# Side-chain changes at a nanobody interface with a DUF465 protein

The site on this DUF465 domain-containing protein from Undibacterium posed a mixed chemical problem: its helices presented nonpolar alanine, valine and leucine side chains among acidic, basic and amide groups. A nanobody (VHH) had to fit both kinds of surface. All structures and outcomes described here were computed predictions, untested by experiment.

Target sequence: MDRIASMLPDLIQDLENFQRVLSELAIEEFELRKIESALEARSAHPANFPDLAKKRAQVSALKEAAAHLHSRLSGRIEQRQRDLFDQMPTFH

Starting nanobody sequence: QVQLVESGGSLVQPGGSLRLSCAASGRTSSIFSMGWFRQAPGKEREFVAAINLITGSTNYADSAKGRFTLSRDNTKNTVYLQMNSLKPDDTAVYYCAADRRYAGLDDPEDVNYWGQGTQVTVSS

The two are predicted to dock like this:
Amino acid sequence: MDRIASMLPDLIQDLENFQRVLSELAIEEFELRKIESALEARSAHPANFPDLAKKRAQVSALKEAAAHLHSRLSGRIEQRQRDLFDQMPTFH
Amino acid sequence: QVQLVESGGSLVQPGGSLRLSCAASGRTSSIFSMGWFRQAPGKEREFVAAINLITGSTNYADSAKGRFTLSRDNTKNTVYLQMNSLKPDDTAVYYCAADRRYAGLDDPEDVNYWGQGTQVTVSS
């Protein structure tokens, strides 16, 4: 119990970071898709978006951060499962 | 909404070491990266080092690689720049910087929050 309580702030921080990264990714990816669709349809020119390369890099970095947080959150769940399993008596 | 406070700037001899600190306060959960820029007299503000607070990944300017180390304490909201093998060319005001939009910190125009600066002077 006390170890679970002491680990709770880190878990909450990771969950909040994951939610914020996913929210930001959704916004930026939607905007990027709109820009790329307009360029493919030739209804806009690349000169209309001088920061396009930067936005592509931003979206890529957000995707990497989301994968990192997903992996870290999955690892925290697996560690708790192992800890609980180690406490369980053997049934046979 | 985020305040950045630098400390640790000093006068040191060439070859010496110095550790800068930057403490973040306010809505610190809104920032994705923290790092350092510097500005020598008559020069533009230039990137030194940054750390991604989500992944822990670090990035360094070429002039800092091998001599400077960026770290954070595990209780968060503070980053440190350990500067070793200091040279007169490292003389500058060092600014803490933070990014809230995941745009990165290698361009001053992407910085959302600046500290007040701390003077580092490397001289005999």

Numbering ran sequentially along each chain, rather than by an antibody scheme. Initially, the binder's CDR1 loop met target Arg20, CDR2 lay against Asn17, Ala65, His68 and Leu69, and CDR3 reached Lys54, Gln58, Ala61, Leu62 and Ala65. Each variant changed binder residues in the incumbent, the best design up to that point, and was compared with it.

## Ser29 to Gly, Phe32 to Leu, Thr55 to Ile

The variant with Ser29 to Gly, Phe32 to Leu and Thr55 to Ile was predicted to be affinity-enhancing. The pose shifted: in CDR1, the backbone hydrogen bond at 29 and the packing at 32 both moved from target Arg20 to Asn17. In CDR2, Ile55 added target Glu64 to threonine's contacts with Ala65 and His68, plausibly through its larger nonpolar surface. No change could be credited alone, and all three were carried forward.

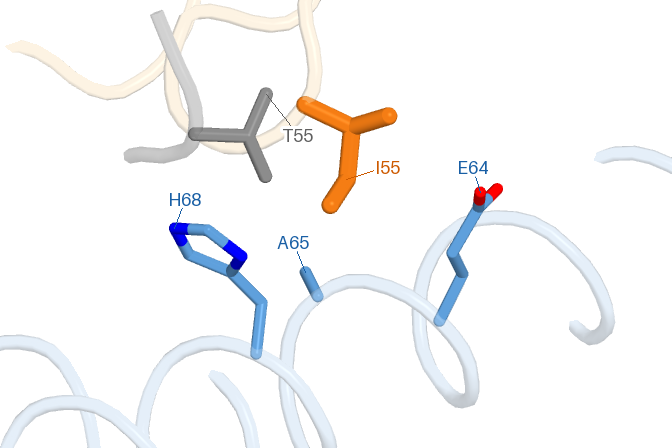
Thr55 to Ile beside target Glu64, Ala65 and His68, with the old side chain gray, the new orange and target residues blue. Here and below, any dashes link polar atoms that lie close in one sampled model; only those that persist from model to model count as bonds in the text.

## Arg100 to Gly, Tyr102 to Glu

For Arg100 to Gly with Tyr102 to Glu, both in CDR3, predicted binding was much lower. Gly100 gained a backbone hydrogen bond to target Arg20. Glu102 retained tyrosine's contacts with target Leu62 and Ala65 but lost Ala61. A carboxylate on this nonpolar patch, near target Glu24, was probably costly.

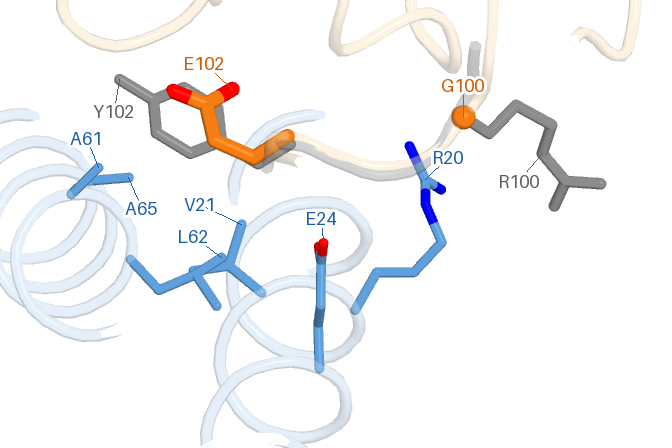
Tyr102 to Glu and Arg100 to Gly, with target Arg20, Glu24, Leu62 and Ala65.

## Asn52 to Gln, Ile55 to Thr, Arg100 to Pro

With Asn52 to Gln, Ile55 to Thr and Arg100 to Pro, the modelled binder greatly underperformed the incumbent. Gln52 lost a marginal contact with target Ala61, Thr55 lost Glu64, and binder Ile54 left Ala65. Thinner CDR2 packing may have outweighed Pro100's new backbone hydrogen bond to target Arg20.

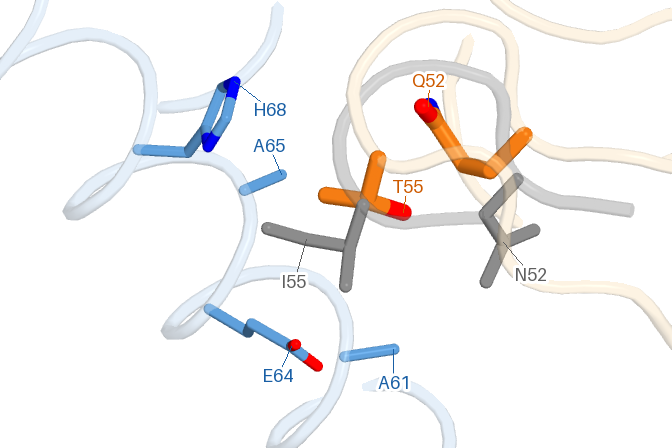
Ile55 to Thr and Asn52 to Gln, with target Ala61, Glu64, Ala65 and His68.

## Ile55 to Thr, Arg100 to Tyr, Tyr102 to Phe

The variant combining Ile55 to Thr, Arg100 to Tyr and Tyr102 to Phe probably bound worse, according to the prediction. Thr55 lost target Ala65, and Phe102 left the nonpolar patch for Glu28 and Gln58. Binder Ala103 lost its hold on target Glu24, Gln58 and Leu62. New salt bridges from binder Asp107 and Asp110 to target Lys54 apparently did not compensate.

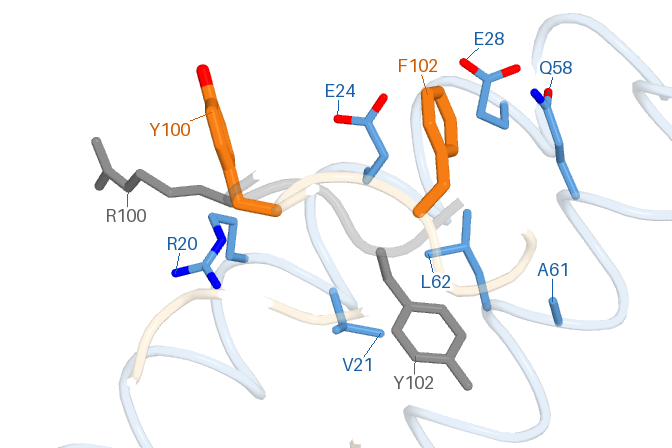
Tyr102 to Phe and Arg100 to Tyr, with target Arg20, Glu28, Gln58 and Leu62.

## Leu32 to Asn, Ile54 to Val, Asp106 to Arg

Leu32 to Asn, Ile54 to Val and Asp106 to Arg together looked like a large step backward in predicted binding. No reliable pose emerged. In the incumbent, Leu32 rested on target Asn17, Ile54 on Ala65, His68 and Leu69, and Asp106 paired with Lys54. Reduced nonpolar surface and charge reversal were both plausible causes.

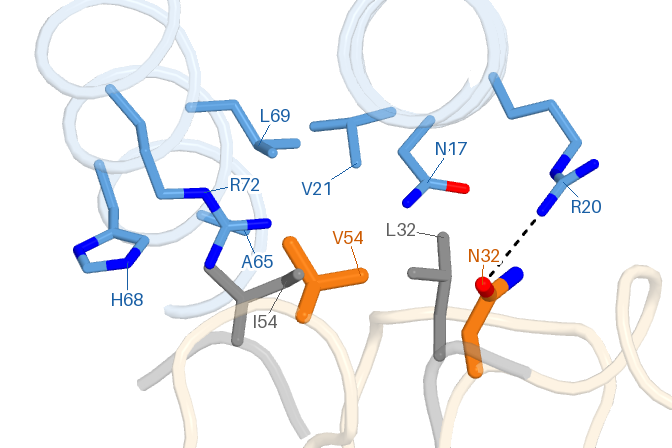
Ile54 to Val and Leu32 to Asn, with target Asn17, Ala65, His68 and Leu69.

## Leu32 to Gly, Arg100 to Lys, Arg101 to Tyr

Leu32 to Gly, Arg100 to Lys and Arg101 to Tyr sent predicted binding sharply down. The binder could not be placed with confidence. Glycine removed the side chain that had met target Asn17, and tyrosine replaced the arginine lying against Glu24; either might have mattered.

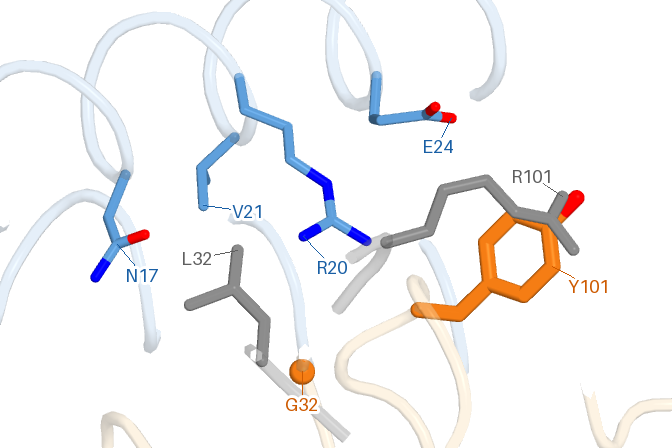
Arg101 to Tyr and Leu32 to Gly, with target Asn17, Arg20 and Glu24.

## Arg101 to Tyr, Tyr102 to Lys

The variant with Arg101 to Tyr and Tyr102 to Lys was predicted to be strongly affinity-lowering. In a shifted pose, residue 101 moved from target Glu24 to Arg20, and Lys102 left Ala61, Leu62 and Ala65 for a salt bridge with Glu28. Binder Ala103 also lost its contacts. The ion pair seemed a poor exchange for nonpolar packing.

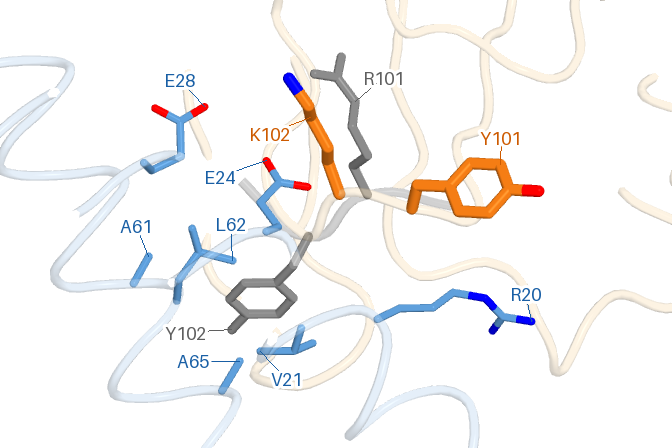
Tyr102 to Lys and Arg101 to Tyr, with target Arg20, Glu24, Glu28 and Leu62.

## Ile55 to His, Tyr102 to Phe, Asp106 to Gln

For Ile55 to His, Tyr102 to Phe and Asp106 to Gln, computed binding was lower. His55 and Phe102 kept their predecessors' partners, although binder Ala103 lost target Leu62. Neutral Gln106 gave up the salt bridge to target Lys54 and only grazed Gln58, the most evident possible cause.

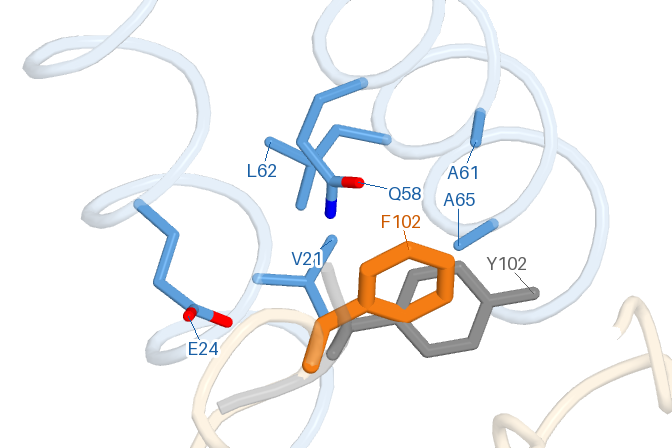
Tyr102 to Phe, with target Glu24, Ala61, Leu62 and Ala65.

## Ser30 to Asn, Leu32 to Ser, Ile54 to Leu

With Ser30 to Asn, Leu32 to Ser and Ile54 to Leu, the binder was predicted to fall far short of the incumbent. No dependable pose remained to show the fate of Ser30's backbone hydrogen bond to target Arg20, or of the packing at 32 and 54. A smaller residue at 32 had again accompanied loss of the pose.

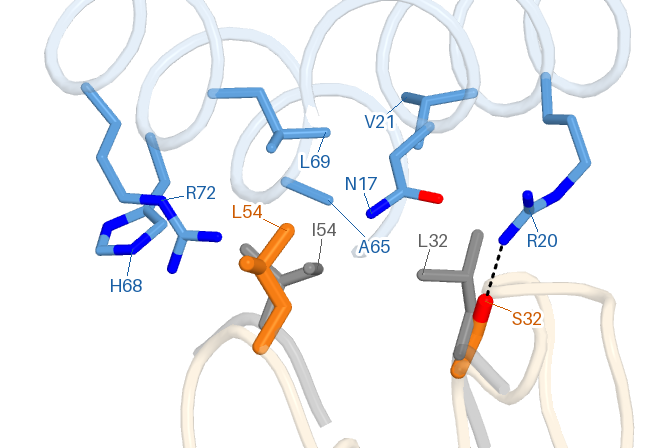
Ile54 to Leu and Leu32 to Ser, with target Asn17, Ala65, His68 and Leu69.

## Tyr102 to Leu, Ala103 to Val

The variant pairing Tyr102 to Leu with Ala103 to Val probably bound better, as modelled. Both residues kept their backbone hydrogen bonds to target Glu24. Leu102 retained target Leu62 and Ala65 but lost Ala61, while Val103 retained Gln58 and Leu62. These contacts did not explain the gain, although branched aliphatic groups may have fitted around Leu62 more closely. This variant became the incumbent.

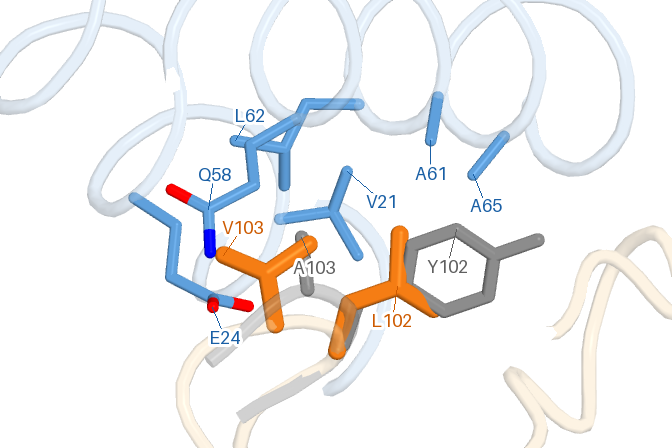
Tyr102 to Leu and Ala103 to Val, with target Glu24, Gln58, Leu62 and Ala65.

## Arg101 to Asn, Leu102 to His, Val103 to Arg

Arg101 to Asn, Leu102 to His and Val103 to Arg amounted to a major predicted setback. Asn101 scarcely reached target Glu24, and His102 kept only Leu62. Arg103 formed salt bridges with target Glu24 and Glu28, but both backbone hydrogen bonds to Glu24 disappeared, suggesting that the loop was less well seated.

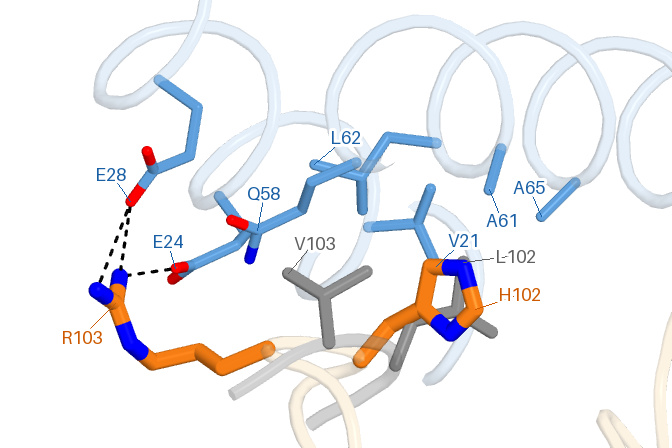
Leu102 to His and Val103 to Arg, with target Glu24, Glu28, Gln58 and Leu62.

## Ser30 to Asp, Ser57 to Asp, Leu102 to Lys

Ser30 to Asp, Ser57 to Asp and Leu102 to Lys brought computed binding far down. Asp30 paired with target Arg20 but approached Glu16, and Asp57 approached Glu64, both potentially repulsive. Lys102 abandoned target Leu62 and Ala65 for salt bridges with Glu24 and Glu28, and both backbone hydrogen bonds to Glu24 were lost.

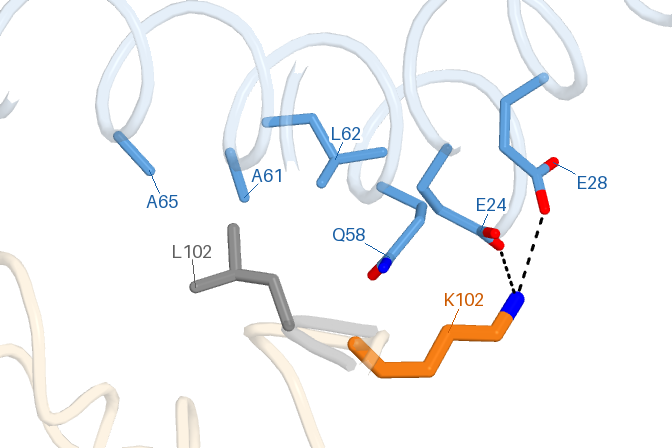
Leu102 to Lys, with target Glu24, Glu28, Leu62 and Ala65.

## Asn52 to Pro, Leu102 to Pro, Val103 to Ala

The variant with Asn52 to Pro, Leu102 to Pro and Val103 to Ala was predicted to be affinity-lowering. Pro52 made no stable contact. Pro102 kept its packing but, lacking an amide hydrogen, could not donate a backbone hydrogen bond to target Glu24. Ala103 lost that bond too, and merely brushed target Ala61.

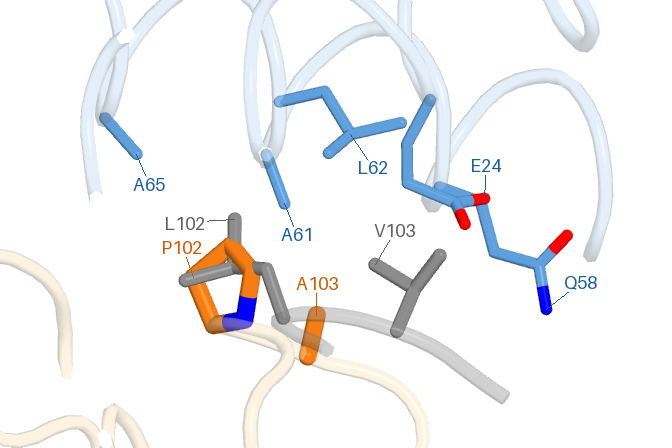
Leu102 to Pro and Val103 to Ala, with target Glu24, Ala61, Leu62 and Ala65.

## Leu32 to Met, Ile54 to Thr, Asp106 to Ile

For Leu32 to Met, Ile54 to Thr and Asp106 to Ile, expected binding was lower. Met32 preserved the contact with target Asn17. The smaller, polar Thr54 lost target Leu69, and Ile106 could not pair with Lys54; either loss may have contributed.

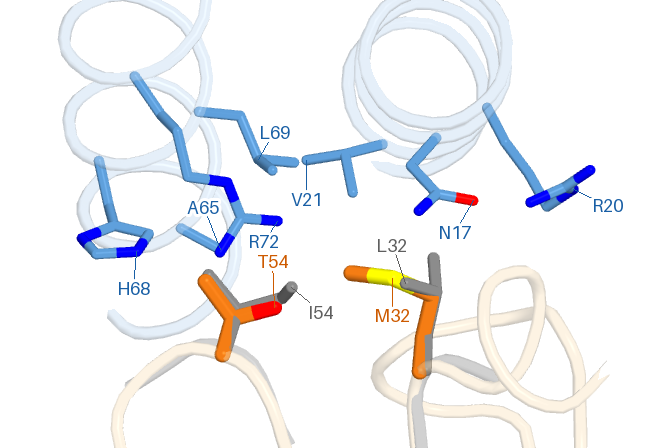
Ile54 to Thr and Leu32 to Met, with target Asn17, His68 and Leu69.

## Leu32 to Val, Leu102 to Tyr

With Leu32 to Val and Leu102 to Tyr, the modelled binder fared far worse than the incumbent. Its pose was unresolved. Earlier incumbents had accommodated Tyr102, so valine's shorter reach toward target Asn17 was the likelier cause, although tyrosine might have crowded binder Val103.

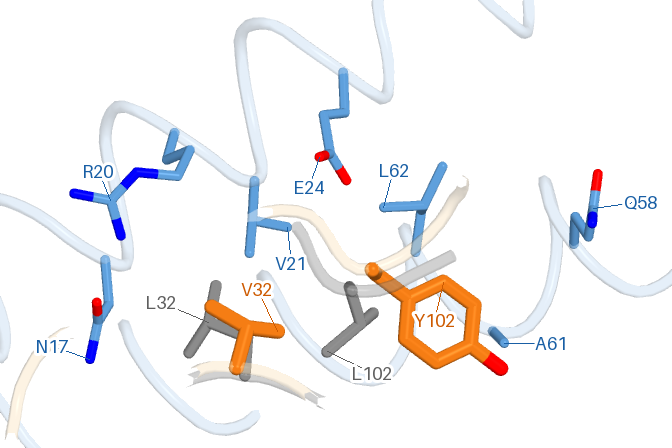
Leu102 to Tyr and Leu32 to Val, with target Asn17, Glu24 and Leu62.

## Asp99 to Asn, Arg100 to Glu, Val111 to Tyr

The variant with Asp99 to Asn, Arg100 to Glu and Val111 to Tyr probably bound better, by prediction. Positions 99 and 111 made no lasting target contact before or after. Glu100 kept the backbone hydrogen bond to target Arg20 and may have suited that positive neighbor better than arginine, although no salt bridge appeared. Binder Val103 gained packing on target Glu24, while Leu102 lost Ala65. All three changes were retained.

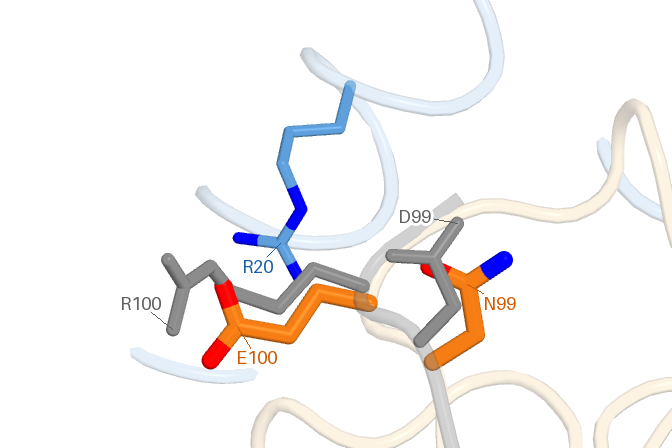
Arg100 to Glu and Asp99 to Asn, with target Arg20.

## Side-chain preferences of the site

This last variant was the best overall, with a confidently modelled interface and far better predicted binding than the start.

Final nanobody sequence: QVQLVESGGSLVQPGGSLRLSCAASGRTGSILSMGWFRQAPGKEREFVAAINLIIGSTNYADSAKGRFTLSRDNTKNTVYLQMNSLKPDDTAVYYCAANERLVGLDDPEDYNYWGQGTQVTVSS

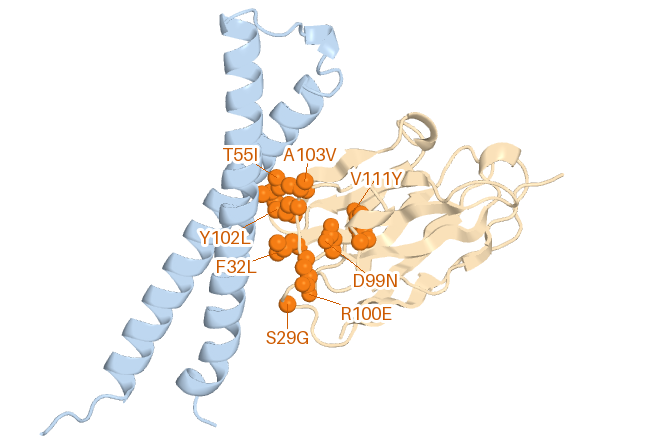
The final complex, with the target pale blue, the binder pale orange and side chains differing from the start as orange spheres.

Because changes came in groups, preferences at individual positions remained inferences. The predictions favored leucine at binder 32 against target Asn17, isoleucines at 54 and 55 along the Ala61 to Leu69 helix, and aliphatic residues at 102 and 103 near Leu62 and Glu24. Backbone hydrogen bonds ran from binder 29 to target Asn17, from 30 and 100 to Arg20, and from 102 and 103 to Glu24. The favored charges were binder Asp106 opposite target Lys54, Arg101 beside Glu24 and, tentatively, Glu100 near Arg20.

The predictions disfavored residues smaller than leucine at 32, charge or proline at 102, and loss of the acid at 106. They also argued against trading CDR3's packing and backbone hydrogen bonds for salt bridges to target Glu24 and Glu28.